User: The target is a DUF2147 domain-containing protein from Acidobacteriaceae, or possibly one domain of it.

Its sequence is: MLKLIAGLFLVIAATAQAEEPGVLGNWVEPTGSVIRIAPCGQELCARLIAISKQAPTRFDSNNPDKAKRNQPLCGLTIGHGFHLSDQNHADGGYLYDPKSGRTYHGSMARNGDRLELRGYVGIKLFGRTEVWSRVGNVSECIA

The starting design, a 72-residue minibinder, is: SEREKLEAKYEAEMKVLVDKINAEKDLAEKQKLFDQLVPILKKWVEVIGLDKNPDFSFDYFVQALRDFLLNQ

Modelled complex:
Amino acid sequence: MLKLIAGLFLVIAATAQAEEPGVLGNWVEPTGSVIRIAPCGQELCARLIAISKQAPTRFDSNNPDKAKRNQPLCGLTIGHGFHLSDQNHADGGYLYDPKSGRTYHGSMARNGDRLELRGYVGIKLFGRTEVWSRVGNVSECIA
Amino acid sequence: SEREKLEAKYEAEMKVLVDKINAEKDLAEKQKLFDQLVPILKKWVEVIGLDKNPDFSFDYFVQALRDFLLNQ
Repeated sequence: MLKLIAGLFLVIAATAQAEEPGVLGNWVEPTGSVIRIAPCGQELCARLIAISKQAPTRFDSNNPDKAKRNQPLCGLTIGHGFHLSDQNHADGGYLYDPKSGRTYHGSMARNGDRLELRGYVGIKLFGRTEVWSRVGNVSECIA
Repeated sequence: SEREKLEAKYEAEMKVLVDKINAEKDLAEKQKLFDQLVPILKKWVEVIGLDKNPDFSFDYFVQALRDFLLNQ
């Protein structure tokens, strides 16, 4: 006796785009590189996962340590030491700028699909803010 | 308090200059704006008592801030 296979109950659906909460996830910075913010131990880190096609180099060539100047920008951690005060705010971190080879204090504030990255010297007053935009999944670069 | 009023005053004056420096594209103009910032920064450091910390160097702080704001 043949059974009816009714109901192919679909499914699904849910093209769920798992959007990561708060400051976490993938962010495109103004020149087109993508940074992933994720837990790293008990802190948050920012890691380059895609490099702008307009980047003048694929290497950390301005690093103050000459031994590091041939390291790839792809996969480089450019932020560490961040701690959440809430899901949308992280403080106490450091931001490395490969363009200048300099490291600054850093803080993050998320507002919707925008992430405000403030780098500063001393107190936040002596700083500047760069705005990154949330993006979805991207193909990560390979070092 | 009077200290808090002076602190807020200098911070407001410094914010105006820092915002102008960050918006300026010409290095020579950034340098002129930074030179205006330095005397206000010195007053602010004195108001908050940072100059009394034996590990603090005003010259090092100014140099680090100059490098950060101008070297973009």

What is the site like?

Advisor: It centres on a hydrophobic target loop carrying Val121, Ile123, Leu125 and Phe126, beside strands that contribute Arg102, Tyr104, Gly119, Tyr120, Gly127 and Arg128. All three binder helices meet it. Every structure and binding change described here is a computational prediction, with no measurement behind it. Each step makes substitutions in the incumbent, the best design so far, and is judged against it.

User: How would you characterise the impact of Asn22 to Tyr with Gln72 to Asp on the bound state?

Advisor: The bound state is predicted to be destabilised, so the start remains the incumbent. Binder Asn22, in helix 1, hydrogen-bonds to the backbone of target Gly127, and the binder's terminal Gln72 rests against target Arg128. The variant cannot be placed reliably, so its contacts are unknown and neither substitution can be singled out.

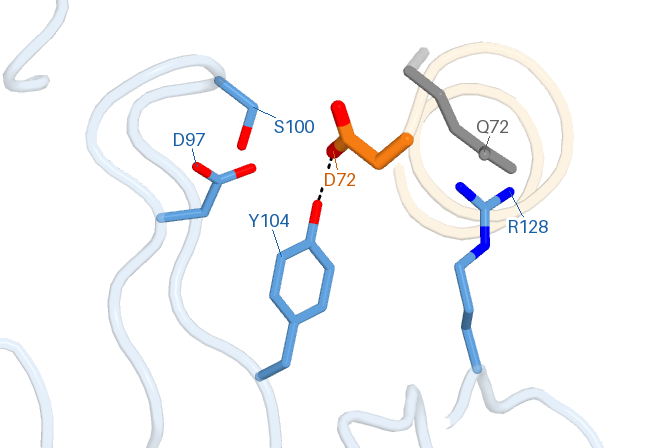
Gln72 to Asp is shown with the old side chain gray, the new one orange, and target Asp97, Ser100, Tyr104 and Arg128 blue. In every panel, a dashed line is a polar contact in that particular model; the description keeps to bonds found in a majority of the models.

User: Is the variant with Asn22 to Gln and Trp44 to Phe a stronger binder than the incumbent?

Advisor: No, it is predicted to be far weaker. Binder Trp44, in helix 2, lies against target Ile123 and Phe126. A smaller ring might cover them less well, and the longer Gln might misplace the hydrogen bond at 22, but there is no dependable model of this complex to check either idea.

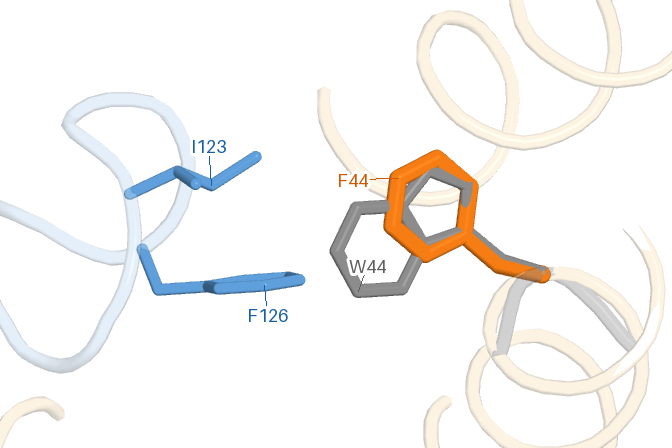
Trp44 to Phe is overlaid on the incumbent's pose, with target Ile123 and Phe126.

User: Suppose Met14 to His were introduced. What would happen to binding?

Advisor: It would be expected to weaken sharply. Binder Met14, in helix 1, nestles against target Leu125 and Phe126. The variant's placement is uncertain, but a rigid, polar ring is plausibly a poor replacement for a flexible, oily chain beside those hydrophobic residues.

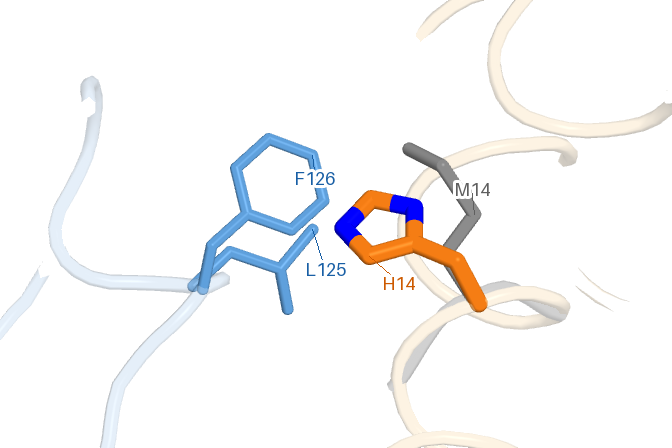
Met14 to His is overlaid on the incumbent's pose, with target Leu125 and Phe126.

User: I'm thinking about Glu7 to Val with Gln72 to Asn. Worth it?

Advisor: Probably, yes. A gain in binding is predicted, and this becomes the incumbent. Position 7, in helix 1, has no lasting target contact with either side chain. At 72, the contact with target Arg128 gives way to a backbone hydrogen bond with target Lys99. That bond may help, though the pairing leaves the credit unassigned.

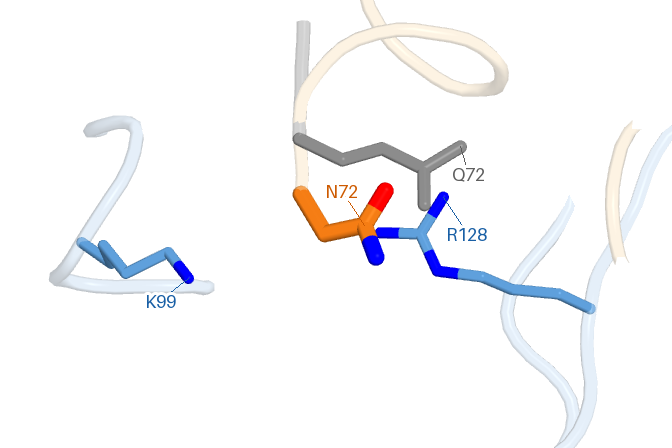
Gln72 to Asn is shown with target Lys99 and Arg128.

User: Does Leu69 to Phe strengthen the binder's hold on the target?

Advisor: Yes, predicted binding strengthens, and Phe69 is carried forward. Leu69, in helix 3, only grazes target Gly127 and Arg128, whereas Phe settles against target Phe126 and Gly127. Binder Leu65 also gains contact with target Val121. The larger, flat ring probably fills space that Leu leaves open, since glycine has no side chain to keep it from the backbone.

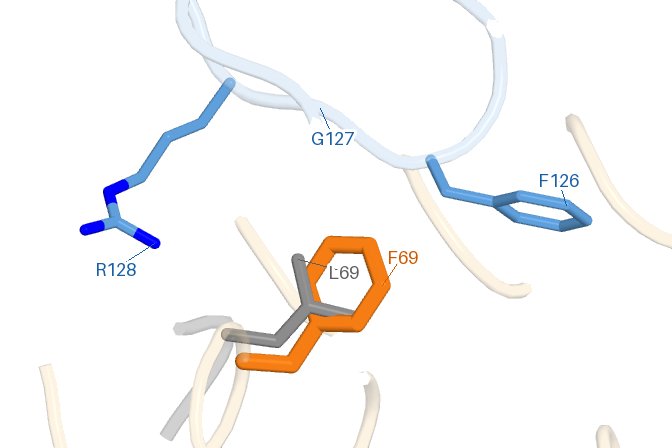
Leu69 to Phe is shown with target Phe126, Gly127 and Arg128.

User: What is the impact of Lys15 to Arg with Val18 to Ala on the bound state?

Advisor: The modelled bound state is strongly destabilised, so neither is kept. Both sit in helix 1. Arg15 meets target Leu125 as Lys does. Val18 brushes target Leu125 and Gly127, while Ala brushes only Leu125. Shrinking Val may leave a gap, but such small contact changes hardly explain so large a loss.

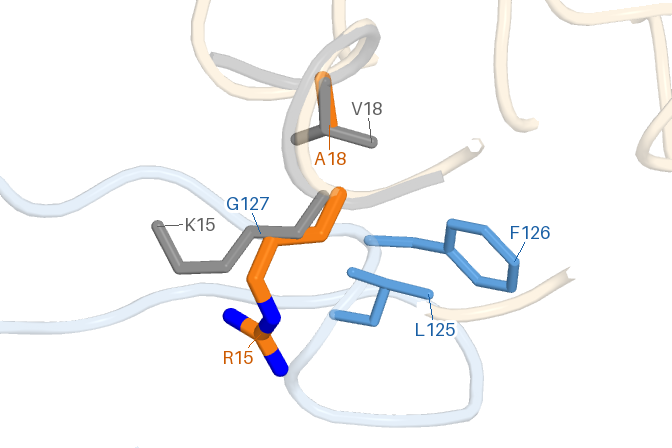
Lys15 to Arg and Val18 to Ala are shown with target Leu125, Phe126 and Gly127.

User: Does Leu65 to Glu with Phe68 to Ala give a stronger binder than the incumbent?

Advisor: No, a much weaker one is predicted. In helix 3, Leu65 contacts target Val121 and Phe126. Binder Phe68 sits among target Tyr104, Gly119, Tyr120, Val121, Gly127 and Arg128, with a backbone hydrogen bond to that arginine. No trustworthy arrangement emerges for the variant. Removing the ring and putting a charge against the hydrophobic loop could each be costly.

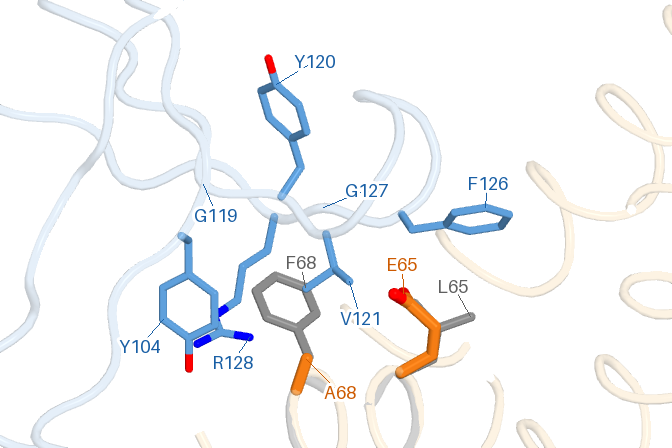
Leu65 to Glu and Phe68 to Ala are overlaid on the incumbent's pose, with target residues including Tyr104, Val121, Phe126 and Arg128.

User: Suppose the pair were Leu65 to Met and Phe68 to Glu. What would happen?

Advisor: Binding is predicted to drop steeply. The variant has no reliable placement to compare with the hydrophobic contacts just described. Met retains an oily side chain, so the carboxylate replacing the ring is the likelier culprit, although this step does not separate them.

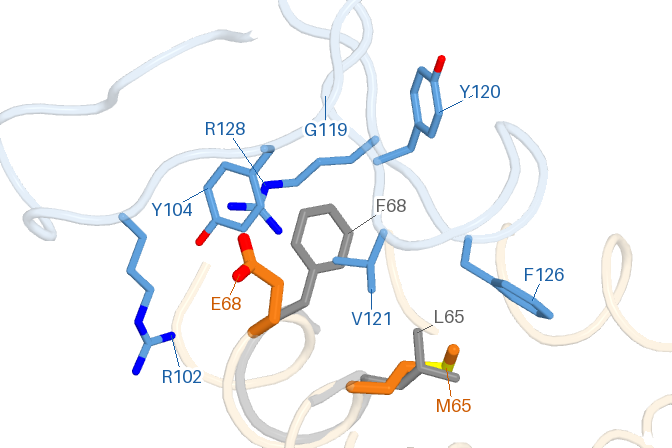
Leu65 to Met and Phe68 to Glu are overlaid on the incumbent's pose, with target residues including Arg102, Tyr104, Val121 and Phe126.

User: What about Leu65 to Pro? Worth it?

Advisor: Probably not; binding is predicted to fall a long way. Pro still reaches target Val121 and Phe126. Binder Asn22 gains a hydrogen bond to target Arg128, and binder Phe68 gains contact with Phe126. However, binder Trp44 and Phe61 both lose Phe126, and binder Glu11 loses target Leu125. Proline cannot donate a helical hydrogen bond, so it may distort helix 3 and shift the wider interface.

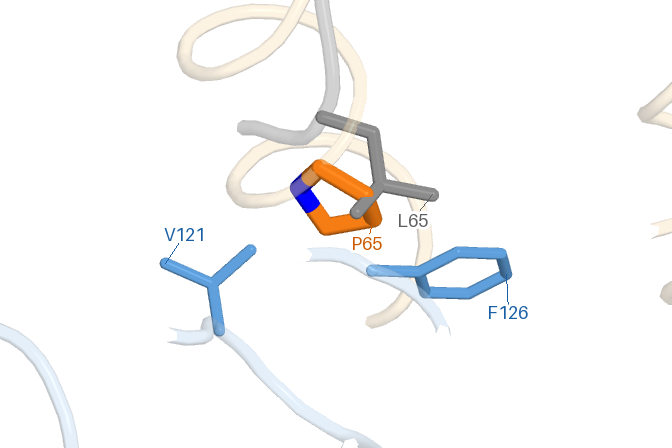
Leu65 to Pro is shown with target Val121 and Phe126.

User: Does Glu11 to Val tighten the binder's grip?

Advisor: No, computed binding stays roughly where it is, and the incumbent stands. Glu11, in helix 1, leans on target Leu125, which the shorter Val only skims. That contact seems to contribute little.

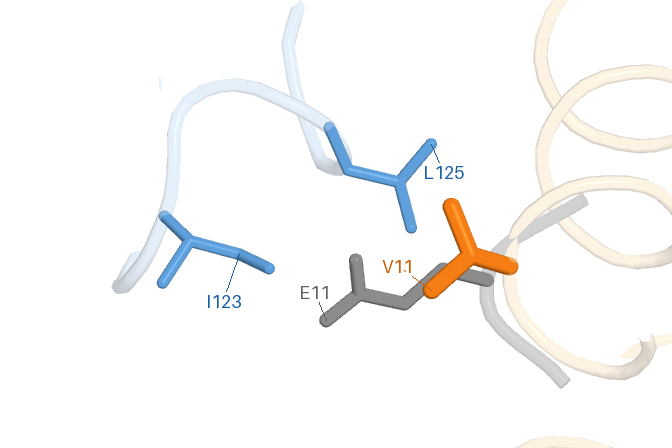
Glu11 to Val is shown with target Ile123 and Leu125.

User: How would you describe the effect of Phe69 to Val with Asn71 to Ser on the bound state?

Advisor: It is predicted to be greatly destabilised. Binder Phe69 covers target Phe126 and Gly127, while Asn71, also in helix 3, scarcely reaches target Arg102. The new contacts cannot be established. Given the gain from Phe69 alone, losing its ring is the likelier cause, though Ser71 may contribute.

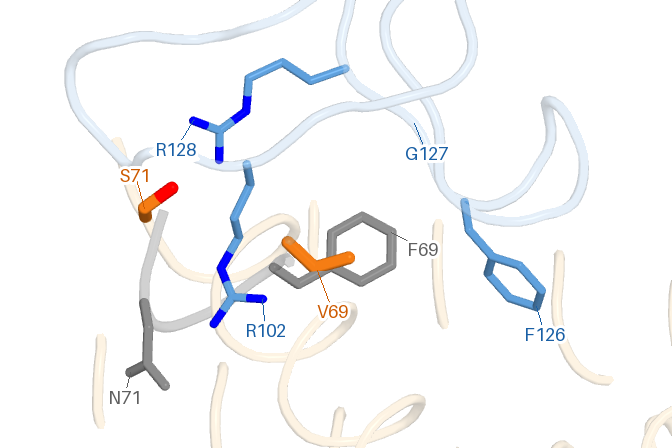
Phe69 to Val and Asn71 to Ser are shown with target Arg102, Phe126, Gly127 and Arg128.

User: Is the Met14 to Phe variant a stronger binder than the incumbent?

Advisor: No, its predicted binding is far weaker. Met touches both Leu125 and Phe126 of the target, but Phe retains only Phe126. Since His also fares badly here, the position appears to need Met's flexible shape, and hydrophobicity alone seems insufficient.

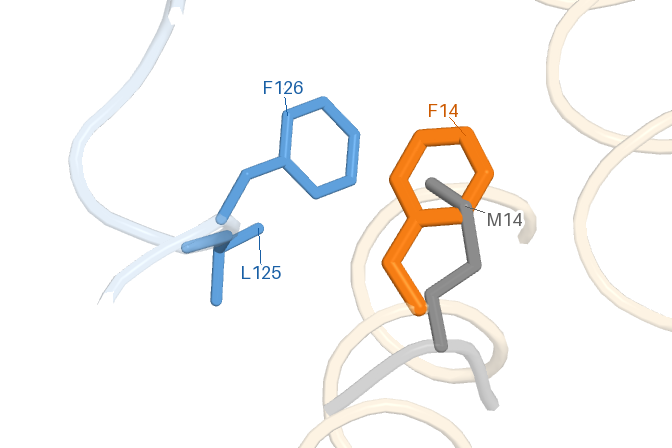
Met14 to Phe is shown with target Leu125 and Phe126.

User: Suppose Glu11 to Leu and Glu24 to Ala were introduced. How would binding respond?

Advisor: Little change is expected, and neither is adopted. Leu11 keeps the contact with target Leu125, while binder Met14 and Lys15 lose theirs. Position 24, in a binder loop, makes no consistent target contact before or after. The packing around Leu125 apparently tolerates some rearrangement, so losing that contact may not fully explain the Phe14 result.

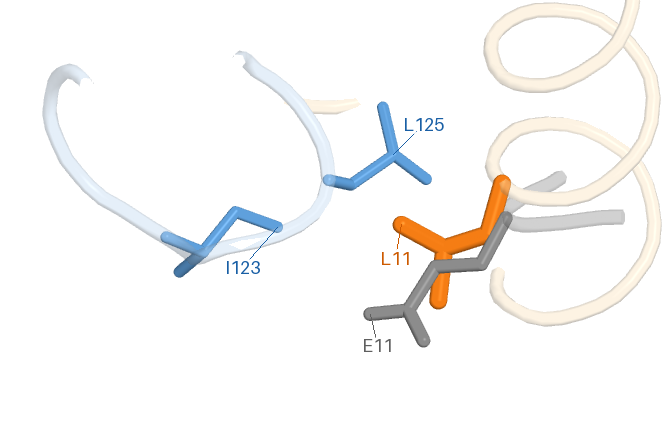
Glu11 to Leu is shown with target Ile123 and Leu125.

User: I'm considering Asn22 to Ser. Is it worthwhile?

Advisor: Probably not; a large fall in binding is predicted. In the incumbent, Asn22 hydrogen-bonds to the backbone of target Gly127 and lies against target Arg128. Ser makes only glancing contact with either. Although polar, it is probably too short to make the same bond.

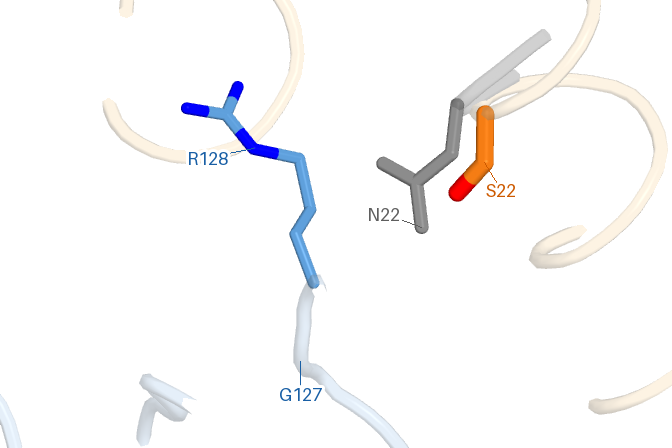
Asn22 to Ser is shown with target Gly127 and Arg128.

User: Does Pro39 to Val with Phe58 to Val strengthen the hold on the target?

Advisor: Yes, modelled binding strengthens, and both join the incumbent. Neither position 39 in helix 2 nor position 58 in helix 3 steadily touches the target, before or after. Elsewhere, binder Asn72 gains a hydrogen bond to target Ser100. The benefit is presumably indirect, perhaps from relieving a helix of proline, but either substitution could be responsible.

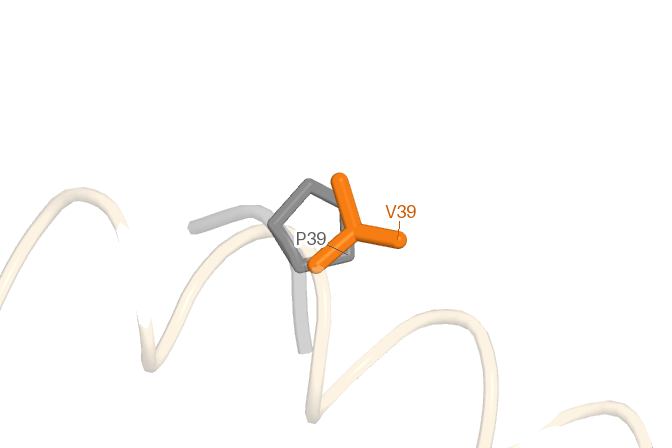
Pro39 to Val is shown, with no target residue near enough to draw.

User: How do Val18 to Trp and Phe68 to Tyr together affect the bound state?

Advisor: They are predicted to destabilise it severely. Where Val18 lightly touches target Leu125, Phe126 and Gly127, Trp presses on the first two and hydrogen-bonds to the Gly127 backbone. Binder Tyr68 keeps most of Phe's contacts, loses target Tyr120, and hydrogen-bonds to the backbones of target Gly119 and Arg128. Binder Leu37 also reaches Phe126. Yet binder Asn22 loses its bond to Gly127, and binder Trp44 and Phe69 lose Phe126. The added bulk may displace interactions worth more than those it creates.

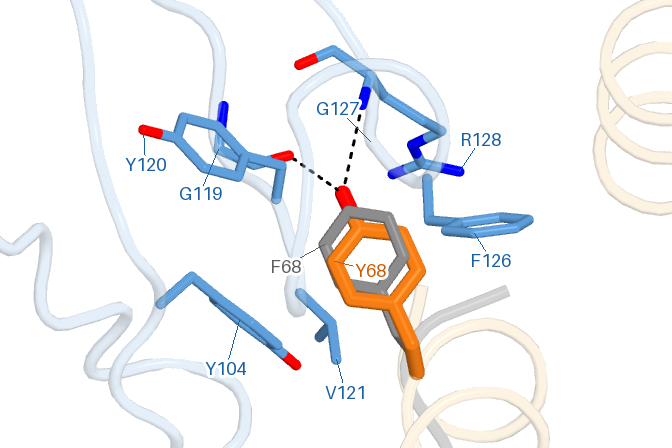
Phe68 to Tyr is shown with target residues including Tyr104, Gly119, Tyr120 and Arg128.

User: Is the variant with Phe61 to Ala and Phe69 to Arg stronger than the incumbent?

Advisor: No, it is computed to bind far more weakly. Both helix 3 rings contact target Phe126, and Phe69 also meets target Gly127. How the variant would sit is unresolved, but replacing them with a tiny side chain and a charged one probably dismantles part of the hydrophobic enclosure around Phe126.

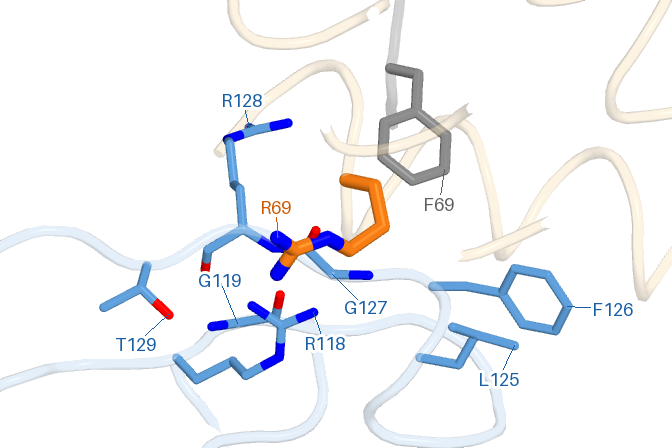
Phe69 to Arg is overlaid on the incumbent's pose, with target residues including Arg118, Phe126, Gly127 and Arg128.

User: Which design comes out best overall?

Advisor: The one carrying Glu7 to Val, Pro39 to Val, Phe58 to Val, Leu69 to Phe and Gln72 to Asn. It is predicted to bind far better than the start, and its interface is modelled with confidence.

Its sequence is: SEREKLVAKYEAEMKVLVDKINAEKDLAEKQKLFDQLVVILKKWVEVIGLDKNPDFSVDYFVQALRDFFLNN

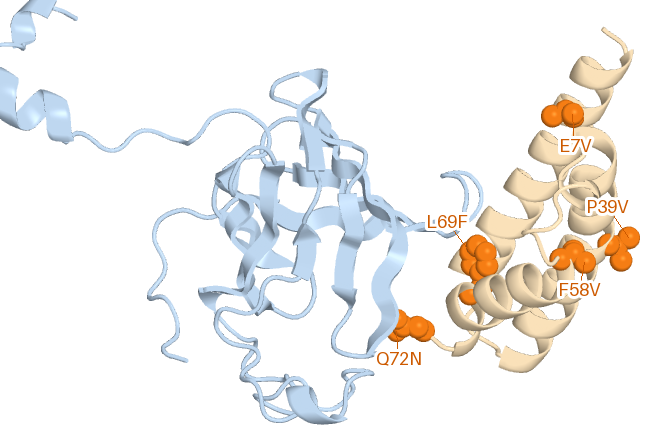
The whole final complex is shown with the target pale blue, the binder pale orange, and side chains that differ from the start as orange spheres.

User: So what does this target want from a binder?

Advisor: The predictions favor a hydrophobic enclosure for target Phe126, built from binder Met14, Leu41, Trp44, Phe61, Leu65 and Phe69. Single substitutions support flexible Met over His or Phe at 14, Phe over Leu at 69, and Leu over Pro at 65. Alongside, they favor Asn22, whose amide reaches the target's Gly127 backbone, and Phe68, whose ring spans the patch between target Tyr104, Val121 and Arg128. The case for Trp44, Phe61 and Phe68 rests on contacts and paired substitutions, and that for Leu41 on contacts alone.

At the edges, binder position 11 accepts Glu, Val or Leu, and Asn72 offers a hydrogen bond to target Ser100. The valines at 7, 39 and 58 accompany predicted gains without steady target contact, though none is assessed alone. The predictions argue against charged or much smaller residues in the hydrophobic contacts, proline at 65, a shorter side chain at 22, and added bulk that wins new contacts at the expense of those around target Phe126 and Gly127.